A nanobody against a KTSC domain-containing protein

The starting design is a 118-residue nanobody (VHH) set against helices and neighbouring loops of a KTSC domain-containing protein from Bacteroidota. Every structure and every change in binding described here is computed, and none is measured.

Target sequence: MPSSVVSSYSYDGDTETLRITYVSGMVYDYKKVPLEVYQAMKATTSKGTFLNKYIKGNFEFERVEGSVRHALRPPGGPVRSG

Starting design: QVQLQESGGGLVQPGGSLRLSCAASGFTSDILMMSWVRQAPGEGREWVSSIMWSHGNTYYADSVKGRFTIARDNVKNTLYLLMDSLKSDDTAVYYCARQYPKSPTSSWGQGTQVTVSS

Computed backbone of the complex, before any changes:
Amino acid sequence: MPSSVVSSYSYDGDTETLRITYVSGMVYDYKKVPLEVYQAMKATTSKGTFLNKYIKGNFEFERVEGSVRHALRPPGGPVRSG
Amino acid sequence: QVQLQESGGGLVQPGGSLRLSCAASGFTSDILMMSWVRQAPGEGREWVSSIMWSHGNTYYADSVKGRFTIARDNVKNTLYLLMDSLKSDDTAVYYCARQYPKSPTSSWGQGTQVTVSS
Repeated sequence: MPSSVVSSYSYDGDTETLRITYVSGMVYDYKKVPLEVYQAMKATTSKGTFLNKYIKGNFEFERVEGSVRHALRPPGGPVRSG
Repeated sequence: QVQLQESGGGLVQPGGSLRLSCAASGFTSDILMMSWVRQAPGEGREWVSSIMWSHGNTYYADSVKGRFTIARDNVKNTLYLLMDSLKSDDTAVYYCARQYPKSPTSSWGQGTQVTVSS
């Protein structure tokens, strides 16, 4: 069963980093994602499925430190990359 | 060495159609996705469409949905873009691009010019 429901996302073209915030509050940075892959993800209505099929197994990632569901206040904890 | 060769561009009237091709050579078999990207004079690059190479799933920019169709022949490693109902805003150099897993660099071809004018 898929457990990855996307709350928000952003992409930094200079570092080619795709940042995904899941509804759980966990934040992941997927590394070395070509712009065109990000554009295809933006165009789909099922971003969780796209991530599971085409991103998670194909690109390295890092969990963003301090991204926890209920321990952070919104003003101080959001995605820091540009 | 990786090579992408676009062809099929030209001058066409508004409402017309064109078929672009992109021949891919010198590749490994692990292509993740191929894409069409265009660049009009004085503009940045604009993503047009992508196709997932193994699965065949397709994706389109809103500006071209319903008018353009991306297709591939993964035996011949050839990407296509069927463009219908062309508008002057579609005038651009069209590039094909190839994406591999775990690689930040997309490979680009030299581009093919599409000009839509009345």

Numbering runs sequentially along each chain and follows no antibody scheme. The binder's M33, Q99 and S106 gather around target E36, and its framework W47 lies along the same helix. From CDR2, binder M52, H55 and N57 meet target Y54, while binder Y59 rests on target A40, T44 and F50. CDR3 also reaches the target's loops, where binder K102 makes a backbone-to-backbone hydrogen bond with target N58. Each design below is made from the incumbent, the best design so far, and compared with it. All replacements are in the binder.

What does Q99M do to affinity for the target? It lowers predicted affinity sharply. The CDR3 glutamine lies against target P34, E36 and V37, and with methionine there the binder has no reliable placement. Methionine has a similar reach but no amide, which suggests that a polar tip matters beside the target's glutamate.

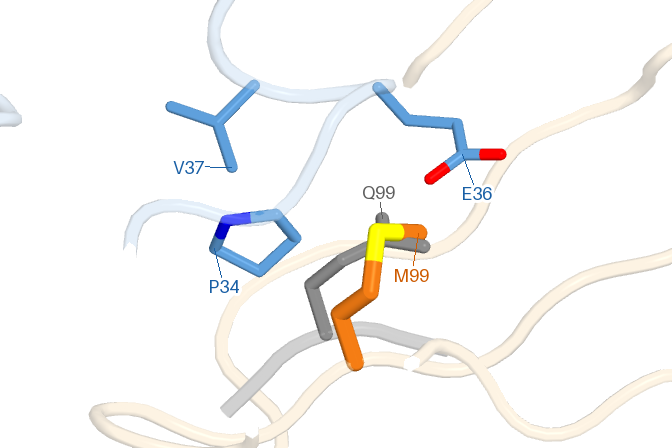
Q99M is shown by target P34, E36 and V37, with the old side chain gray, the new one orange and target residues blue. Each close-up shows one of several predicted models, with close polar atoms joined by dashes; the description keeps to bonds found in a majority of the models.

Is L32K likely to improve, impair or maintain binding? It is predicted to impair it severely. This CDR1 leucine leans on target F59, and the lysine variant yields no trustworthy complex. A charged group is probably a poor substitute in a nonpolar contact with an aromatic ring.

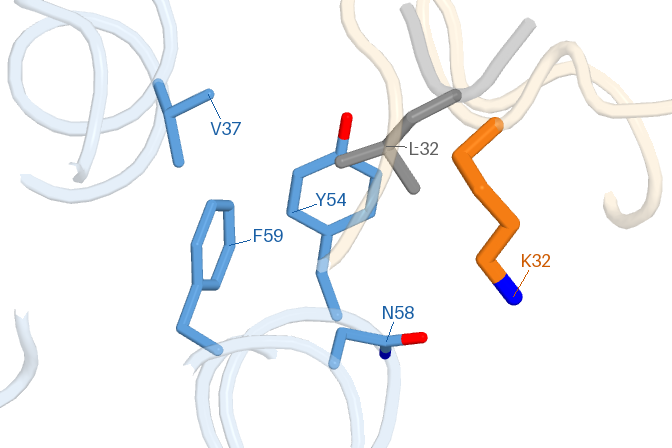
L32K is shown with target V37, Y54, N58 and F59.

In what direction, if any, would L32T/Y59I move binding? Far downward, by prediction. The original leucine touches target F59 and the tyrosine covers target A40, T44 and F50, but the new contacts cannot be placed with confidence. Both new side chains are shorter and beta-branched and may fail to reach, though neither can be blamed alone.

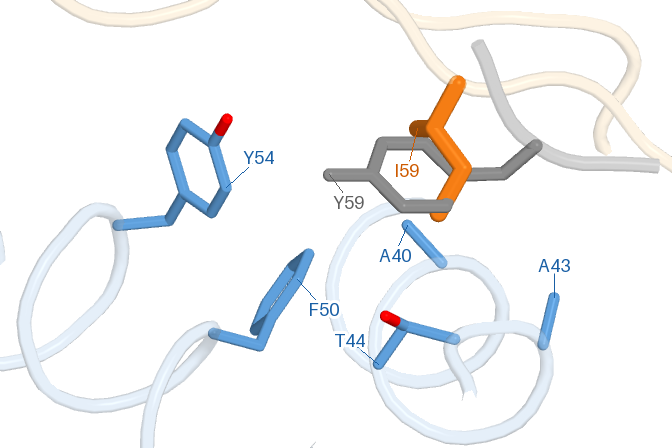
Y59I is shown with target A40, A43, T44, F50 and Y54.

Does L32D/Y59F weaken the interaction between binder and target? Yes, the modelled interaction is much weaker, and no convincing bound arrangement emerges. Aspartate puts a charge where leucine meets target F59, while phenylalanine keeps the ring that faces target A40, T44 and F50. Aspartate is the more drastic change, but this design does not separate the two.

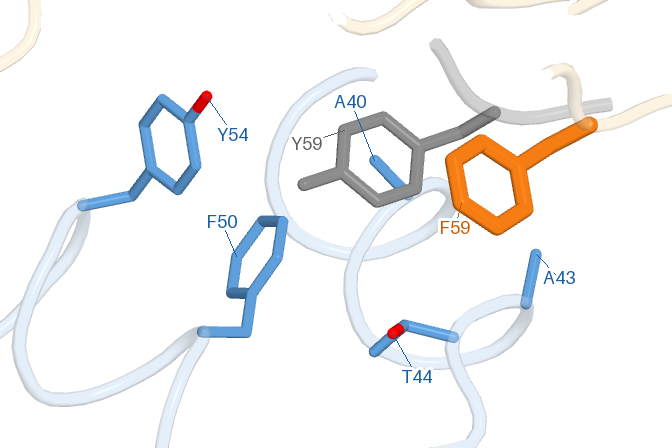
Y59F is shown beside target A40, A43, T44, F50 and Y54.

Would Y100R make the binder better? Probably not; it is predicted to be worse. The CDR3 tyrosine only grazes target F59, and arginine finds no lasting partner. Elsewhere, binder L32 loses target F59, binder Q99 loses target E36 and binder P101 loses target N58, although binder M52 gains target F50. The tyrosine may help hold its neighbours in position.

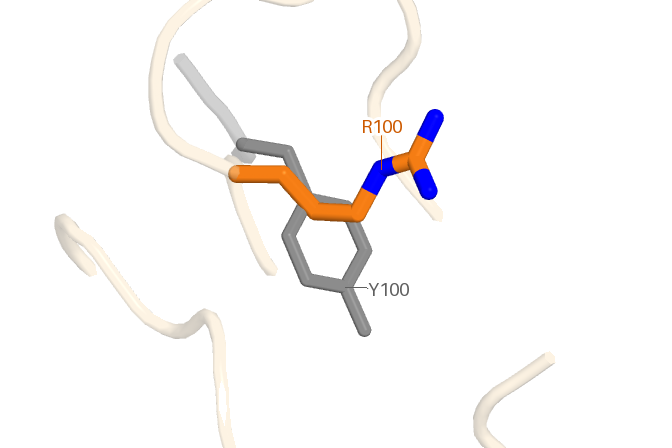
Y100R is shown with no target residue near enough to draw.

What does S50W/P104Y do to affinity? It lowers computed affinity greatly. Binder S50 in CDR2 sits just within reach of target E36 and A40, and binder P104 in CDR3 rests on target K32. The variant has no dependable pose. Tryptophan may crowd the helix, and losing proline may loosen the loop, but their shares are unknown.

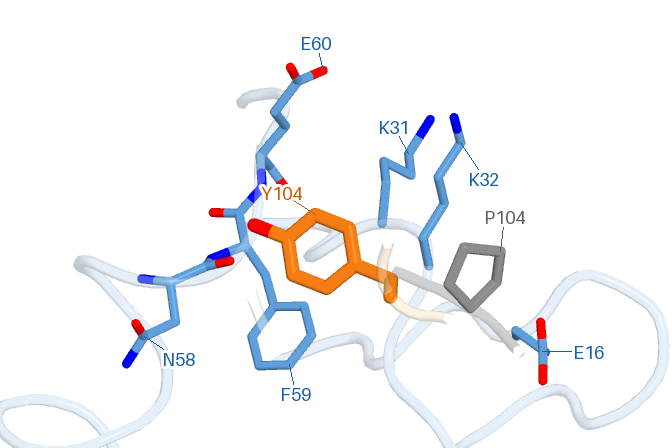
P104Y, laid onto the earlier design's pose, is shown near target E16, K32, N58 and F59.

Should M33I improve, impair or maintain binding? It is expected to impair it badly. The CDR1 methionine lies across target E36 and V37, whereas the isoleucine design cannot be seated with any certainty. Both residues are hydrophobic, so the likely issue is shape: a slender, flexible chain can fit where a branched one cannot.

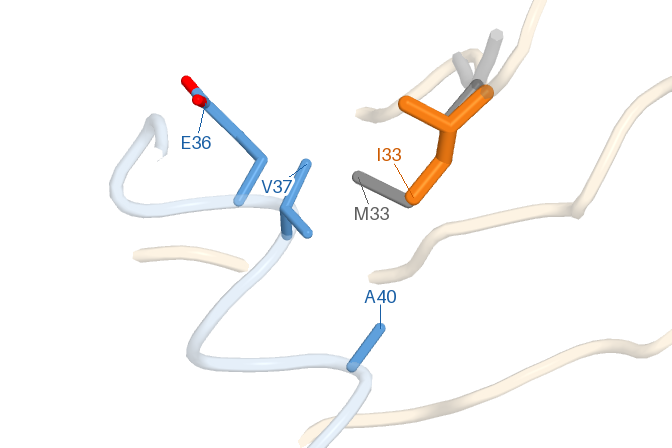
M33I is shown with target E36, V37 and A40.

Which way, if either, would Y59D move binding? Steeply downward in the prediction, leaving no reliable complex to inspect. Tyrosine offers a broad ring to target A40, T44 and F50. Aspartate is short and costly to strip of water, so it presumably suits this largely nonpolar patch poorly.

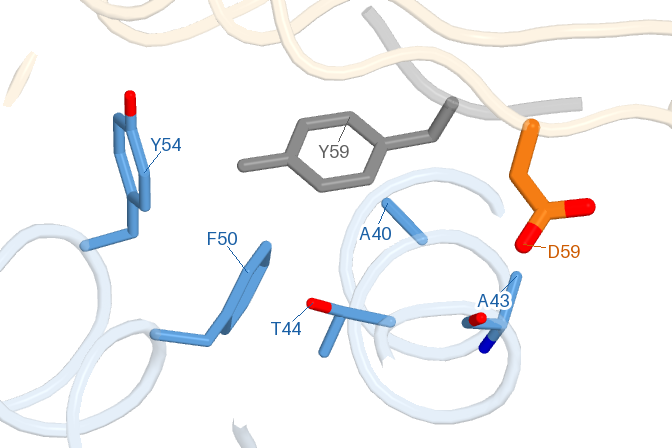
Y59D is shown with target A40, A43, T44, F50 and Y54.

Does Y100Q weaken the interaction? Yes, it is predicted to. The tyrosine's faint touch on target F59 gives way to no steady contact, and the other contacts hold, so they do little to explain the drop. Since arginine also fares worse here, the aromatic ring may support the shape of CDR3.

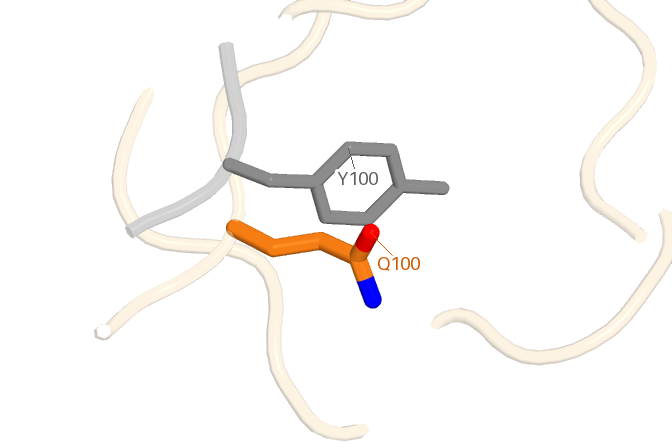
Y100Q is shown with no target residue within drawing range.

Would M52L/Y59K make the binder better? Probably not; the prediction is far worse, and the binding position is uncertain. Leucine adds a branch where methionine meets target Y54, and lysine brings a charge to the ring's place on target A40, T44 and F50. Either replacement could be responsible.

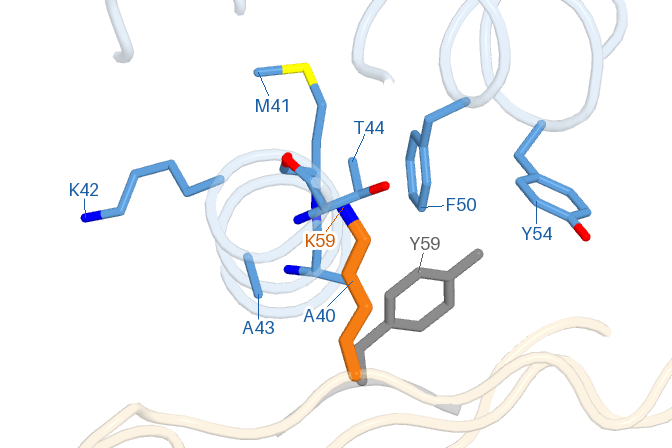
Y59K, laid onto the earlier design's pose, is shown near target A40, T44, F50 and Y54.

What does Q99L do to affinity for the target? It lowers predicted affinity. Leucine keeps the glutamine's contact with target P34 but gives up target E36 and V37. Binder P101 also loses target N58, and a new hydrogen bond from binder H55 to target Y54 does not compensate. Both nonpolar replacements at this position fall short, which points to a role for the amide.

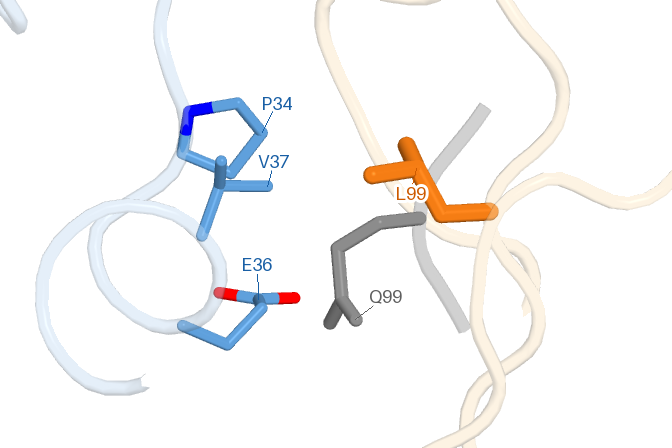
Q99L is shown with target P34, E36 and V37.

Is S50N likely to improve, impair or maintain binding? It is computed to impair it heavily. Serine only brushes target E36 and A40, yet with asparagine no credible pose is found. Together with the design carrying tryptophan here, this suggests a space that admits only a small residue.

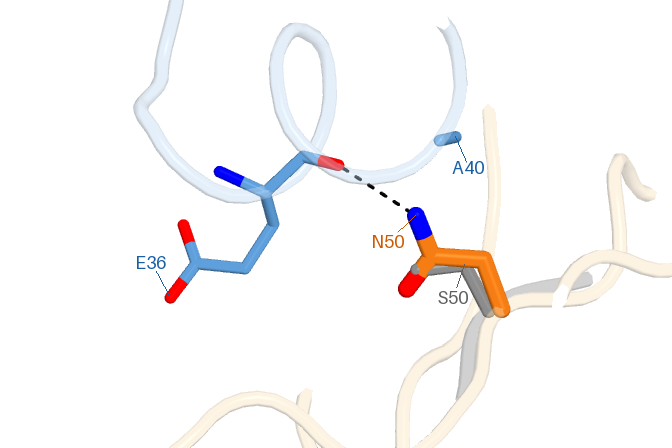
S50N is shown with target E36 and A40.

In what direction, if any, would Y59F alone move binding? Upward, by prediction, and this design succeeds the start as the incumbent. Phenylalanine keeps the contacts with target A40, T44 and F50, and binder P104 gains one with target E16. The patch seems to favor the ring without its hydroxyl, perhaps because a partly buried polar group carries a cost. The result also implicates L32D in the poor showing of L32D/Y59F.

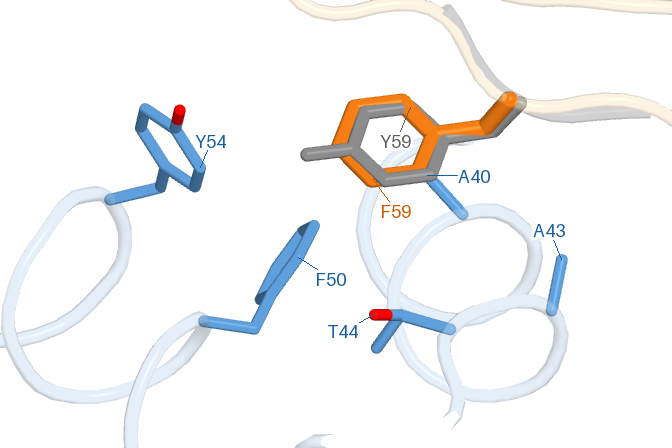
Y59F is shown with target A40, A43, T44, F50 and Y54.

Does N57W weaken the interaction? Yes, the predicted weakening is large. The CDR2 asparagine both touches target Y54 and hydrogen-bonds to it, while the tryptophan design has no well-defined placement. The bulky indole probably cannot reproduce that compact polar contact.

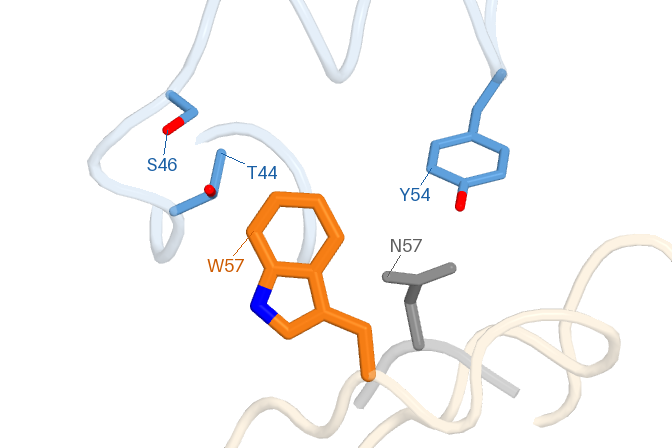
N57W is shown with target T44, S46 and Y54.

Would H55D make the binder better? Probably, yes; predicted binding improves, and H55D joins Y59F in the incumbent. Histidine simply rests against target Y54, whereas aspartate keeps that contact and adds a hydrogen bond. A carboxylate is a good acceptor for a tyrosine hydroxyl, and the positive charge of nearby target K53 may also help.

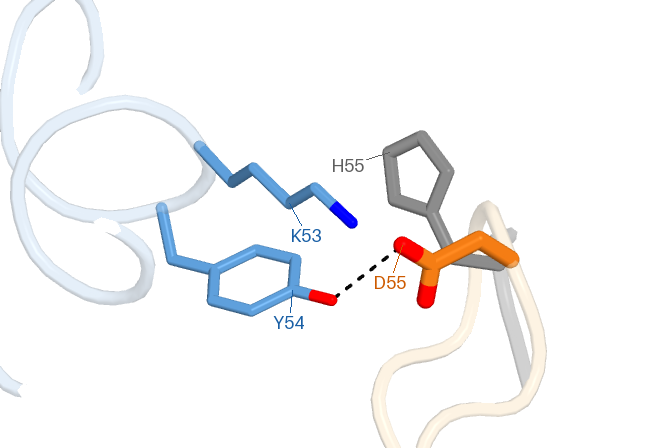
H55D is shown with target K53 and Y54.

What does M52L/S106Y do to affinity? It lowers modelled affinity a great deal. Methionine touches target F50 and Y54, but leucine reaches only Y54. Tyrosine trades the serine's hydrogen bond to target E36 for contact with target P34. Binder Q99 also loses target E36 and V37, and binder P104 loses target E16, though binder D55 gains a salt bridge to target K53. The looser hold around target E36 is a plausible cause, but neither replacement is tested alone.

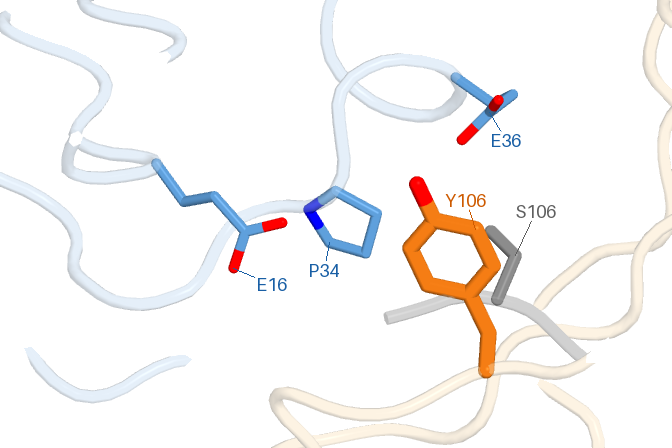
S106Y is shown with target E16, P34 and E36.

Should F59L in the binder improve, impair or maintain binding? It is expected to impair it. Leucine still meets target A40, T44 and F50 and adds A43, while binder L32 gains target Y54 and binder D55 forms a salt bridge with target K53. However, binder N57 loses its hydrogen bond to target Y54, binder Q99 loses target E36 and binder P104 loses target E16. The flat ring may seat the whole interface in a way leucine does not.

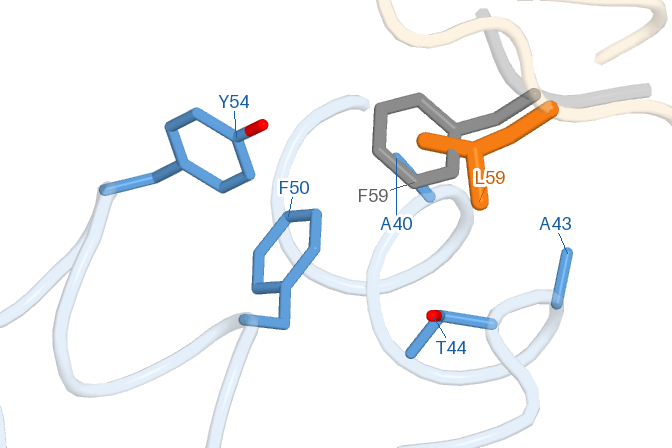
Binder F59L is shown with target A40, A43, T44, F50 and Y54.

Which way, if either, would M33Y move binding? Far downward, as computed. The methionine's fit over target E36 and V37 gives way to a complex too uncertain to read. A rigid ring does poorly here, as branched isoleucine does, supporting the idea that the site needs a flexible, unbranched chain.

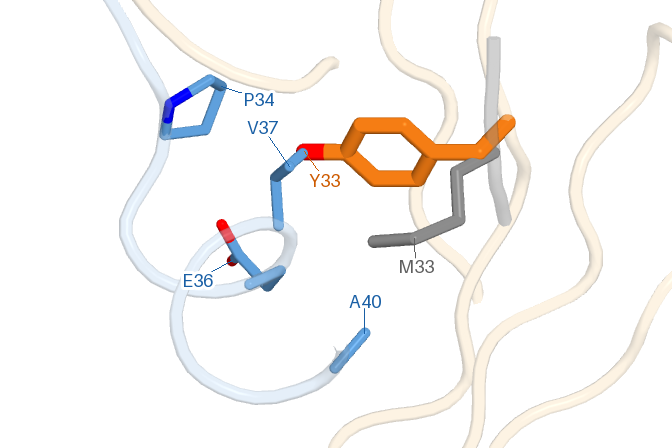
M33Y is shown with target P34, E36, V37 and A40.

Does P101K/S103T weaken the interaction? No, the predicted interaction tightens, and both CDR3 replacements enter the incumbent. Lysine lies against target N58 as proline does, and threonine, like serine, only skims target K32, P34 and F59. Binder S35 loses its contact with target E36. These contacts do not explain the gain, and neither replacement can take the credit alone.

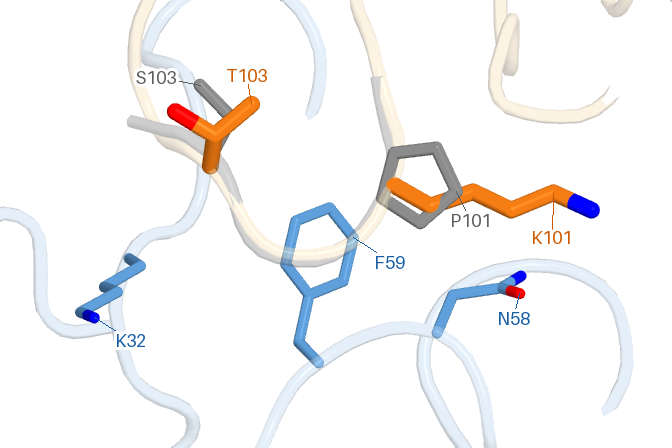
P101K and S103T are shown with target K32, N58 and F59.

The best design overall carries H55D/Y59F/P101K/S103T. It is predicted to bind far better than the start, and its interface is modelled with confidence.

Final design: QVQLQESGGGLVQPGGSLRLSCAASGFTSDILMMSWVRQAPGEGREWVSSIMWSDGNTFYADSVKGRFTIARDNVKNTLYLLMDSLKSDDTAVYYCARQYKKTPTSSWGQGTQVTVSS

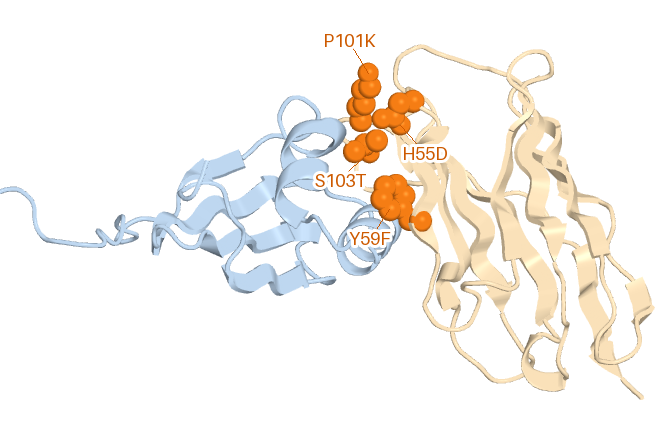
The whole final complex is shown with the target pale blue, the binder pale orange and the side chains that differ from the start as orange spheres.

The predictions favor a binder that fits closely around target E36, with flexible methionine at binder position 33, glutamine at 99, a small serine at 50 and a hydrogen-bonding serine at 106. Framework W47 and W108 also touch that glutamate, though neither is varied. The patch of target A40, T44 and F50 is best served by phenylalanine at binder position 59. Target Y54 favors compact hydrogen-bonding partners, aspartate at binder position 55 and asparagine at 57, with binder M52 alongside. Toward the target's loops, the favored binder keeps nonpolar L32, aromatic Y100 and the backbone bond from K102, and takes K101 and T103 as a pair.

In the binder, the predictions argue against charge at position 32 or 59, branched or aromatic side chains at 33, added bulk at 50 or 57, nonpolar substitutes at 99 and loss of the ring at 100. They also favor care with residues that hardly touch the target, since binder S50 and Y100 both appear to matter more than their contacts suggest.